Shaping a minibinder against a Sphingomonas phytanoyl-CoA dioxygenase

The binder covers a surface of loops and short helices around a pocket containing charged residues. The target is phytanoyl-CoA dioxygenase from Sphingomonas, possibly a single domain of it, and the binder is a 70-residue miniprotein with a helix and three strands. All structures and outcomes here are computed predictions, not measurements.

Target sequence: MTLARQTAPRTGAWQRNGWVLMPGFLSGRELATLRGEADRLSADEALFAMRGSIPNSPARSDRLDPVIDISEPFRALAHDRRLLDLATELLGDEAQLLKDKLILKPPGASGYDAHQDGAYWQGLGIEPGDFITAILFLDDCTLDKGPIECVPGMHARLLTPPGVITDVDEGTLGAAFQAIEASAGDLFLLHSLTPHRSGPNLSTQMRRTLLLSYGLDARPDLYGRYRDWRQAYGTATS

Starting binder: MSEENRKKLKEFLEVLKQAEKSKEKHPDKYEIKIVILPSKDGGGIIIYLFLVDERQGDVAFLKVITLKKE

Structure prediction before any mutation:
Amino acid sequence: MTLARQTAPRTGAWQRNGWVLMPGFLSGRELATLRGEADRLSADEALFAMRGSIPNSPARSDRLDPVIDISEPFRALAHDRRLLDLATELLGDEAQLLKDKLILKPPGASGYDAHQDGAYWQGLGIEPGDFITAILFLDDCTLDKGPIECVPGMHARLLTPPGVITDVDEGTLGAAFQAIEASAGDLFLLHSLTPHRSGPNLSTQMRRTLLLSYGLDARPDLYGRYRDWRQAYGTATS
Amino acid sequence: MSEENRKKLKEFLEVLKQAEKSKEKHPDKYEIKIVILPSKDGGGIIIYLFLVDERQGDVAFLKVITLKKE
């Protein structure tokens, strides 16, 4: 008999699927605080002009990257031992913060094509499978709000050639995508190699998420190196 | 150009060649962006390579090099 199967049910789900949903991760008080922060930041239109992940992008003007430098509650959550310990447990080694962003998905907002996050940060010099994204739901995410769709068990390697950034071929994956519904306060942990996509928000309601990524790197200050890249990109487009 | 700078530039160009393959596969989706900035210590330049999906707001970080003043 293995003690691991008795002591960490989430580890088994993580290993089989490449994700795990943890219902009710945020207390009601925590959720109320974080929703209040999202409301405050959403009311400040100047932030979206300055902190959009892709300035001048016609598809996306609804995210703040970074966000923890202008929100103490979001910063506290990014450094919360619960998240760091989960990331370390699931990655199998000591994790450090990689990146942060707040995403607003208003009515009519578009989705994104199938991809693996690990393909996108090859220039950081970390292994493509060596990070996890913690997605904190600040609003309910029902099927009509463009939920994240994932392919289970396809997180062992990049599905694209090494060093080449392309979309994952959705036709190759077949009909294996599963939509992930969530309630406000839930935590969704996504492996960097899990293929995923989303459709548009077809509802009349906002759906907001805080995304906090954690990675393995023997070198210090992974977050600062990621921020250097983001700032360099923003400089070119301003 | 120093031997070190020449080697770094060659590595950058190899990754750029791969980024061009990604754009060729999906020409309506991707754009290649190159950003050149002064290095942090003022002793040269730093060059970043990105692959960008401007319609979906996605950015891939492909390569960075620092070239020292000669």
């Amino acid at each position: 008999m293995t003690l691991a199967r008795q002591t960490a049910p989430r580890t088994g789900a993580w290993q089989r699927n490449g994700w795990v949903l943890m219902p009710g991760f945020l207390s009601g008080r925590e959720l109320a605080t974080l929703r209040g922060e999202a409301d405050r930041l959403s009311a400040d239109e100047a932030l979206f002009a300055m902190r959009g992940s892709i300035p001048n992008s016609p598809a996306r003007s609804d995210r703040l990257d970074p966000v923890i430098d202008i929100s103490e509650p979001f910063r506290a959550l990014a450094h919360d031992r619960r998240l760091l310990d989960l990331a370390t447990e699931l990655l199998g080694d000591e994790a450090q913060l990689l990146k942060d962003k707040l995403i607003l998905k208003p009515p009519g907002a578009s989705g994104y094509d199938a991809h693996q996050d690990g393909a996108y940060w090859q220039g950081l010099g970390i292994e493509p499978g060596d990070f996890i994204t913690a997605i904190l739901f600040l609003d309910d995410c029902t099927l009509d709000k463009g939920p994240i769709e994932c392919v289970p068990g396809m997180h062992a390697r990049l599905l694209t050639p090494p060093g080449v950034i392309t979309d994952v071929d959705e036709g190759t994956l077949g009909a294996a995508f599963q939509a992930i519904e969530a309630s406000a306060g839930d935590l969704f942990l996504l492996h960097s190699l899990t293929p995923h996509r989303s459709g548009p928000n077809l509802s009349t309601q906002m759906r907001r998420t805080l995304l906090l990524s954690y990675g393995l790197d023997a070198r210090p200050d992974l977050y600062g190196r990621y921020r250097d890249w983001r700032q360099a990109y923003g400089t070119a487009t301003s | 150009m120093s031997e070190e700078n020449r080697k770094k530039l060659k590595e950058f160009l190899e990754v750029l060649k791969q980024a061009e393959k990604s754009k060729e596969k999906h020409p309506d989706k991707y754009e290649i962006k190159i950003v050149i900035l002064p290095s942090k210590d003022g002793g040269g330049i730093i060059i970043y390579l990105f692959l960008v999906d401007e319609r979906q707001g996605d950015v891939a970080f492909l390569k960075v090099i620092t070239l020292k003043k000669e």

Each round makes one or more substitutions in the parent, the best design so far, and is ranked against it.

1. With K40E, the design ranks about the same. The binder's Lys40, in a loop, forms a salt bridge with the target's Asp228, while glutamate finds no steady partner. That bridge appears dispensable, and the parent stays.

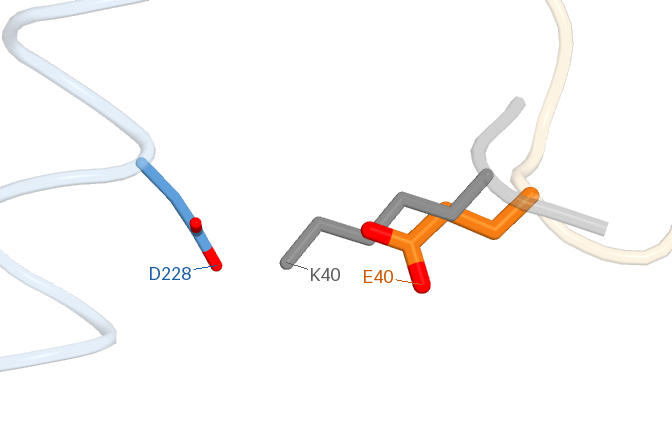
K40E near the target's Asp228, with the old side chain gray, the new one orange and target residues blue. Only one of the repeated predictions is pictured each time, with dashes for its possible hydrogen bonds; the text goes by what most predictions agree on, which may be fewer bonds.

2. F61P ranks worse and is dropped. Phe61, on the binder's third strand, makes backbone hydrogen bonds with the target's Tyr120, Gln122 and Gly123. Proline keeps only the Gly123 link and loses packing on the target's Tyr226 and Arg230. Its missing backbone NH and smaller ring probably both cost something.

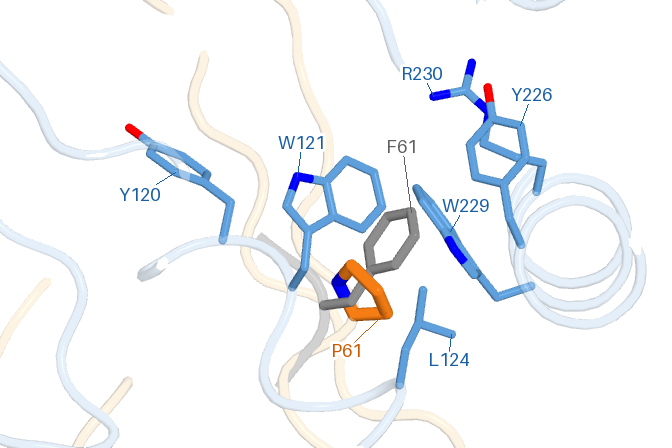
F61P among the target's Tyr120, Trp121, Tyr226, Trp229 and Arg230.

3. L37T with G57Q ranks better and becomes the parent. On the binder's first strand, threonine gives up leucine's packing on the target's Ala232, while Gln57, like the glycine before it, only grazes the target. The binder's Tyr30 and Asp53 gain hydrogen bonds to the target's Thr166 and Tyr120, respectively. These may help, but neither substitution can be credited alone.

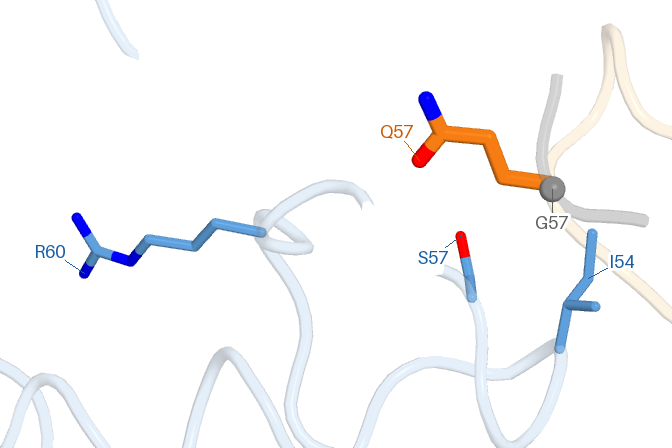
G57Q beside the target's Ile54, Ser57 and Arg60.

4. K33I ranks better and is carried forward. Lys33, on the binder's first strand, packs on the target's Tyr233 and Thr237, and isoleucine keeps just Tyr233. The contacts do not explain the gain, though a branched hydrophobic residue plausibly suits both the strand and the aromatic neighbor.

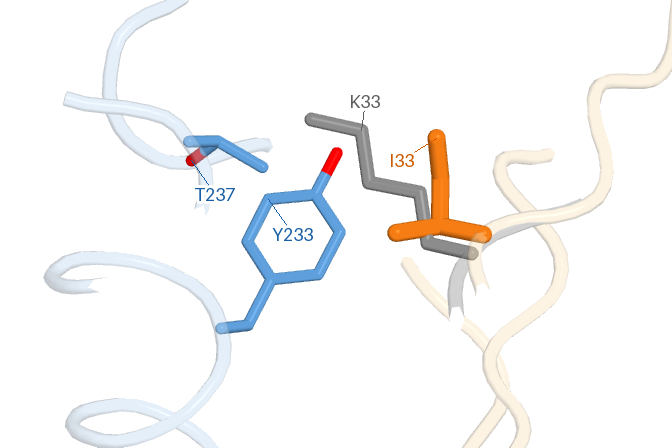
K33I against the target's Tyr233 and Thr237.

5. Q18E plus F50L ranks far worse, so the parent stands. In the binder's helix, either residue at 18 merely brushes the target loop around Gly163. On the second strand, Phe50 packs on the target's Trp229 and Tyr233, but leucine reaches only Tyr233. The lost aromatic ring is the likelier cause, although the two are not separated.

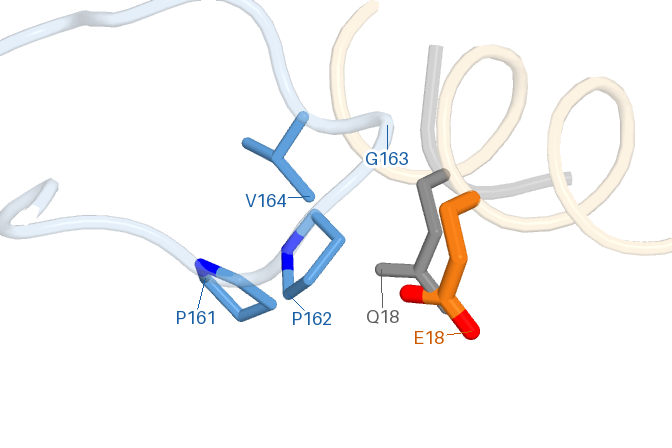
Q18E near the target's Pro161, Pro162, Gly163 and Val164.

6. Combining S22T, Y30L, F50E and A60Q ranks far worse and is discarded. No reliable pose emerges, so only the old contacts can guide us. Glutamate puts a charge where the binder's Phe50 meets aromatic rings, and glutamine may crowd the place where its Ala60 fits against the target's Tyr120 and Ile165.

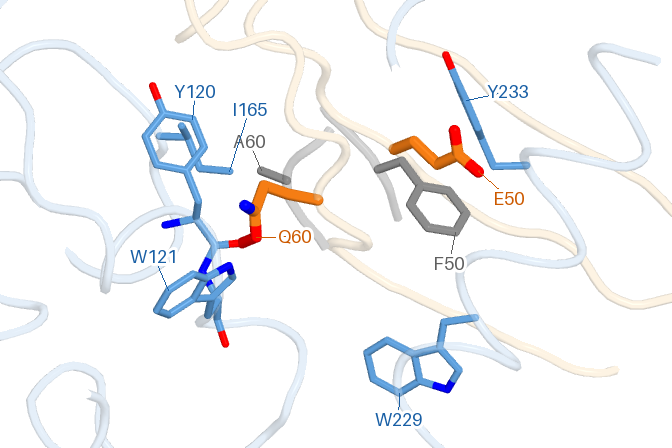
A60Q and F50E with the target's Tyr120, Ile165, Trp229 and Tyr233.

7. A19Y with Q57D ranks worse and is not kept. The binder's Tyr19 adds packing on the target's Gly163 and Ile165, and its Asp57 gains a salt bridge with the target's Arg60. However, the binder's Lys29 loses its bridge to the target's Asp113, and Tyr30 leaves the target's Ile165. New contacts may not repay those they displace.

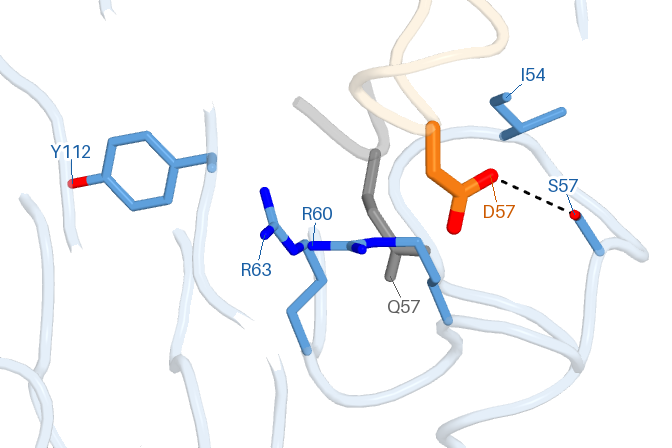
Q57D near the target's Ile54, Arg60 and Arg63.

8. D58F ranks worse, leaving the parent in place. Asp58, on the binder's third strand, forms salt bridges with the target's Arg63, Lys99, Lys101 and Arg230, despite the like charge of the target's Asp65 nearby. Phenylalanine instead packs on the target's Tyr112, His115 and Tyr120, apparently a poor exchange for balancing a positive pocket.

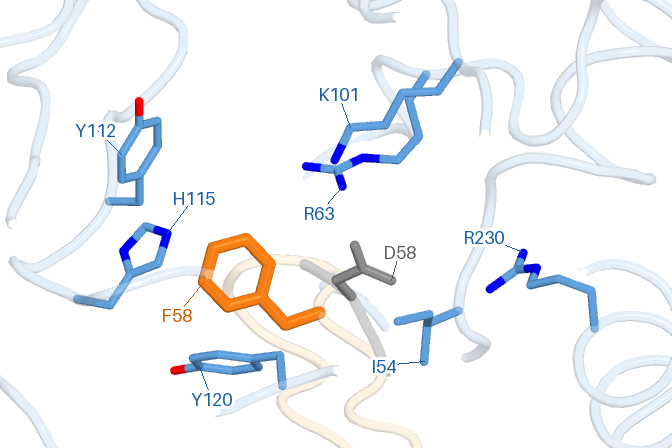
D58F among the target's Arg63, Lys101, Tyr112, His115, Tyr120 and Arg230.

9. The pair Y48M and L62S ranks far worse and is set aside. In the parent, the binder's Tyr48 rests on the target's Ala232, and its Leu62 packs on the target's Ile165 while bonding through the backbone to Gly123. The variant has no dependable pose. Either loss of bulk could weaken the interface or the binder's own fold.

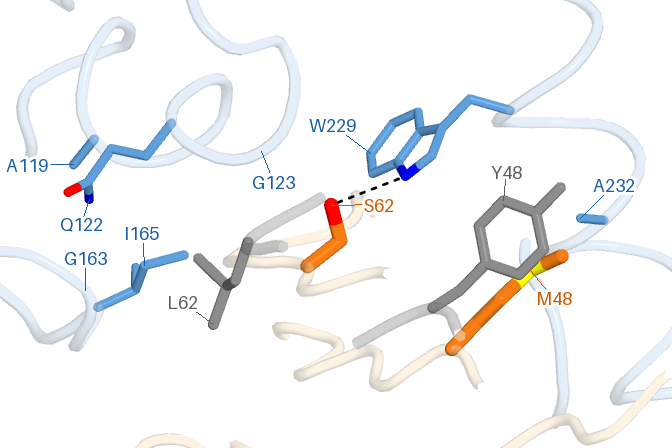
L62S and Y48M near the target's Gly123, Ile165, Trp229 and Ala232.

10. With I33D and V35I, the design ranks worse and is dropped. The binder's Asp33 adds a hydrogen bond to the target's Tyr233, and its Ile35 reaches that ring while keeping valine's contact with the target's Ala236. The Lys29 salt bridge is lost. A carboxylate may be costly on this largely nonpolar patch, though V35I could also contribute.

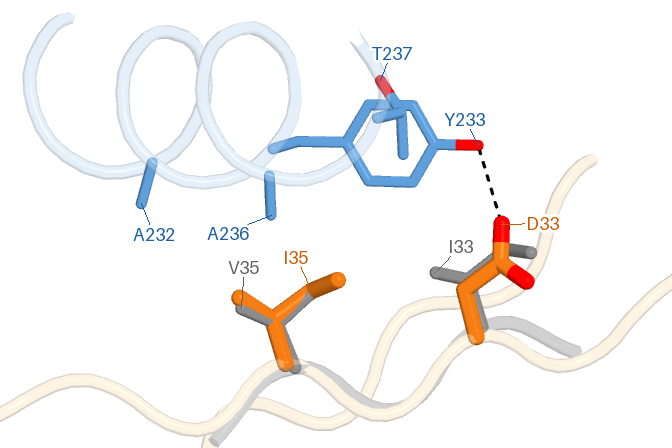
V35I and I33D beside the target's Tyr233 and Ala236.

11. D58Y ranks worse, and the binder keeps Asp58. Tyrosine packs on the target's Tyr120 and Trp121 but forfeits the salt bridges, and the binder's Gln56 loses its backbone bond to the target's Arg63. Even a ring with a hydroxyl seems unable to replace the charge.

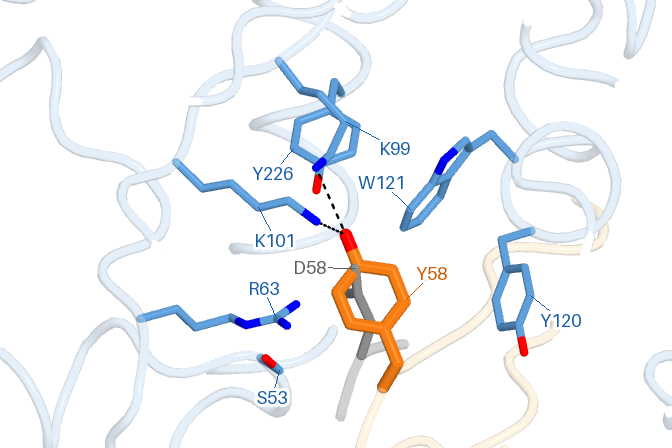
D58Y among the target's Arg63, Lys99, Lys101, Tyr120 and Trp121.

12. K29E, F50Q, D53E and Q57M together rank far worse and are discarded. The pose is too uncertain to read. The binder's Lys29 is reversed in charge opposite the target's Asp113, Phe50 loses its ring, and Asp53 is lengthened where it bonds to the target's Tyr120. Any of these could matter.

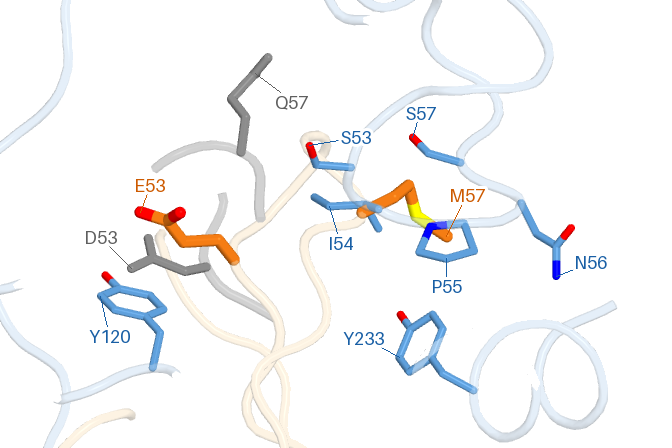
Q57M and D53E, laid onto the parent's pose, near the target's Ile54 and Tyr120.

13. Q56N with Q57G ranks worse, so the parent stays. In the binder's loop, Gln56 bonds to the target's Arg63 and His115, whereas asparagine bonds to Tyr120 and the Asp113 backbone. Gly57 makes little contact, and the binder's Asp58 loses its bridges to the target's Lys99 and Arg230. Glycine may loosen the turn that positions Asp58.

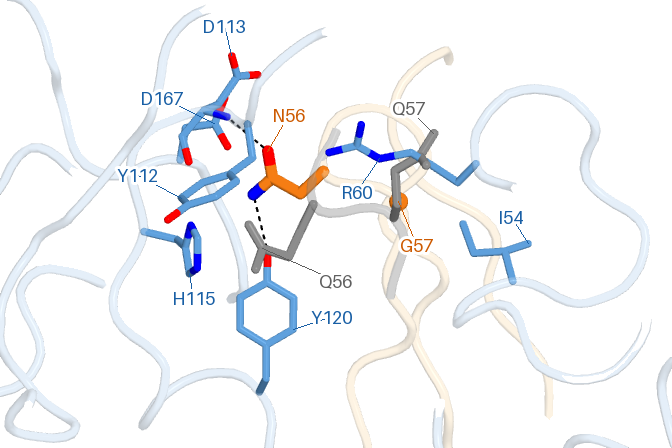
Q56N and Q57G near the target's Arg60, Asp113, His115 and Tyr120.

14. The set S22Q, L51S, E54M and Q56N ranks better and becomes the parent. From the binder's helix, Gln22 reaches further than serine, packing on the target's Val164 and bonding to the backbone of Ile165 and Thr166. Ser51 gives up leucine's packing on the target's Ile165, and Met54 has no steady contact. Asn56, now beside Gln57, bonds to the target's Asp113 and Tyr120 while keeping the backbone link to Arg63. Credit cannot be divided, but Asn56 is evidently acceptable in this setting.

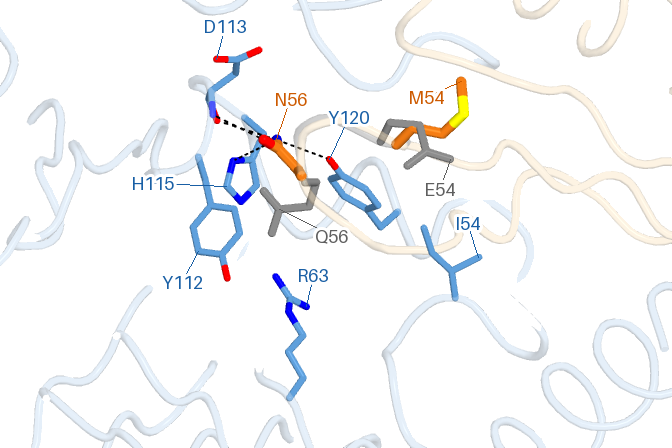
Q56N and E54M near the target's Ile54, Arg63, Asp113 and Tyr120.

15. K29D, Q57R, D58L and F61M rank far worse as a group and are not kept. The binder's Asp29 and Leu58 lose the salt bridges of their predecessors, and its Arg57 sits against the target's like-charged Arg60. Met61 preserves phenylalanine's backbone bonds and packing partners, so the charge changes are the stronger suspects.

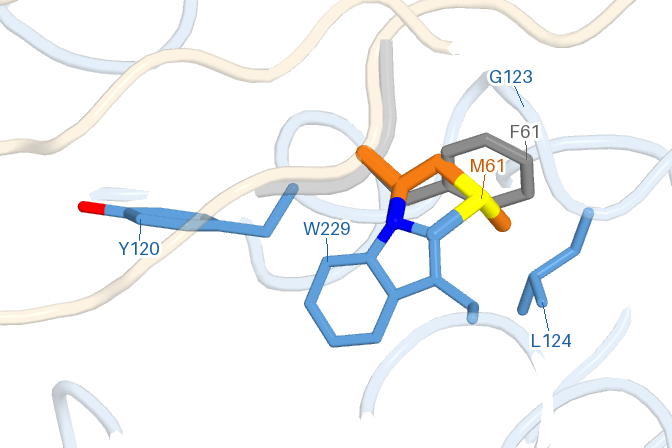
F61M with the target's Tyr120, Gly123, Leu124 and Trp229.

16. H26F ranks about level with the parent, which is retained. The binder's His26, in a loop, hardly reaches the target's Asp167. Phenylalanine packs on it, and the binder's Lys25 gains a salt bridge there, but these contacts seem to add little.

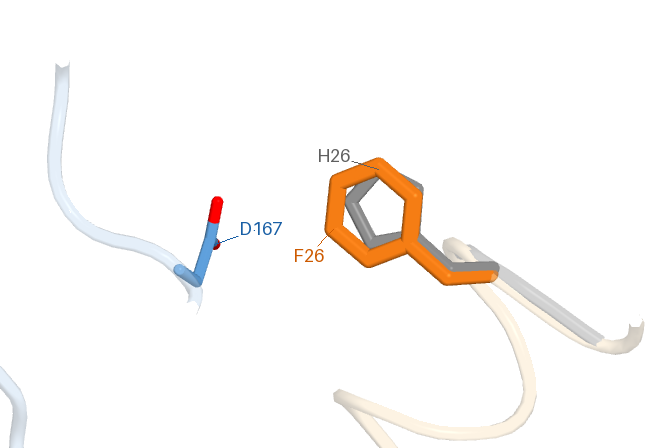
H26F beside the target's Asp167.

17. With F50W, N56S, L62W and K63R, the design ranks far worse and is dropped. No pose can be trusted. Tryptophans may be too bulky where the binder's Phe50 and Leu62 meet the target's Tyr233 and Gly163, and serine may be too short for Asn56's hydrogen bonds.

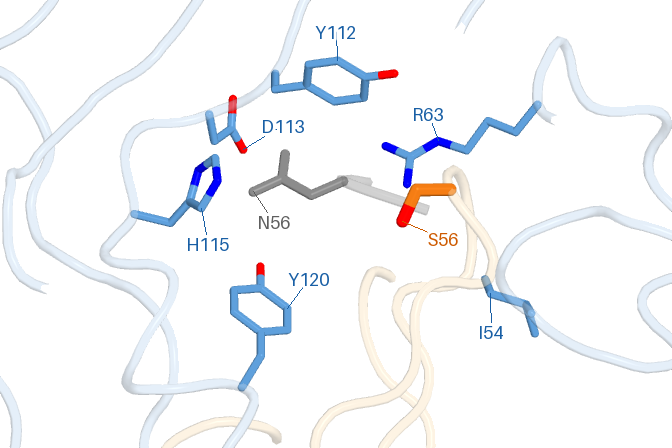
N56S, laid onto the parent's pose, near the target's Arg63, Asp113 and Tyr120.

18. F50A, S51T, D58N and K63Q rank far worse, and the parent stands. The pose shifts, and the binder's Ala50 no longer packs on the target's Tyr233. Its Asn58 bonds to the target's Arg63 but forms no salt bridges. Thr51 picks up the target's Val164, and residue 63 stays peripheral. Losing the ring and the charge probably matters most.

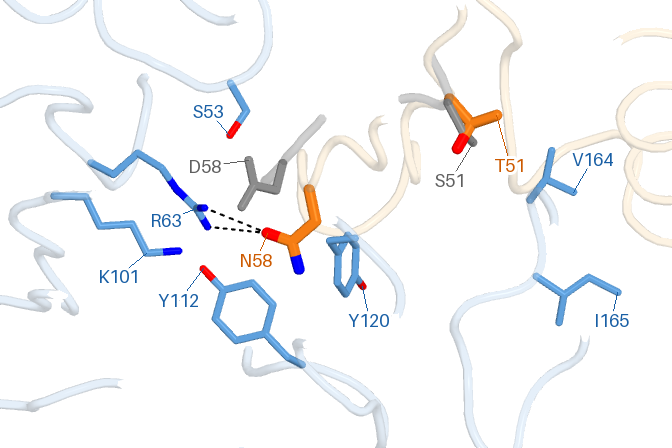
D58N and S51T with the target's Arg63, Lys101, Tyr120 and Val164.

The best design comes from round 14 and carries S22Q, K33I, L37T, L51S, E54M, Q56N and G57Q. It ranks far better than the start, with a confidently predicted interface.

Final binder: MSEENRKKLKEFLEVLKQAEKQKEKHPDKYEIIIVITPSKDGGGIIIYLFSVDMRNQDVAFLKVITLKKE

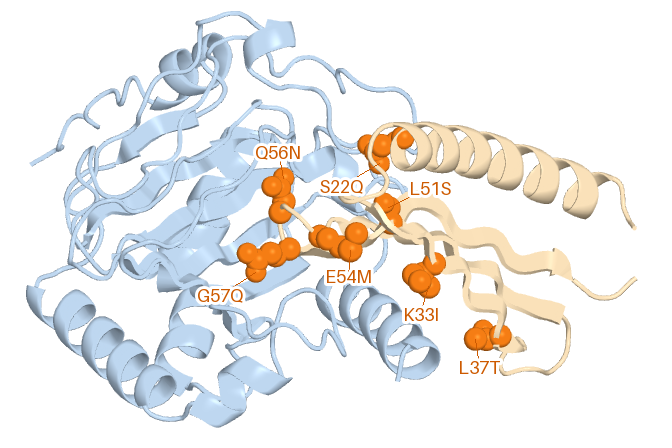
The final complex, with the target pale blue, the binder pale orange and side chains that differ from the start as orange spheres.

The predictions favor a binder that places aspartate at 58, facing the target's Lys99, Lys101 and Arg230, and whose residue 61 pairs backbone to backbone with the target's Tyr120, Gln122 and Gly123 while laying a large hydrophobic side chain on Trp229. Against the target's Tyr233, they favor isoleucine at 33 and phenylalanine at 50. Every design replacing Phe50 ranks far worse, though always with other substitutions present.

With less certainty, they favor keeping the binder's Tyr48, Leu62 and small Ala60, along with Lys29 opposite the target's Asp113 and glutamine at 57. Polar side chains at 22, 53 and 56 supply hydrogen bonds to the target's Ile165 backbone, Tyr120 and Asp113. Binder positions 26 and 40 appear tolerant. The changes to avoid are proline at 61, an uncharged residue at 58, and probably like charges facing the target's Asp113 or Arg60.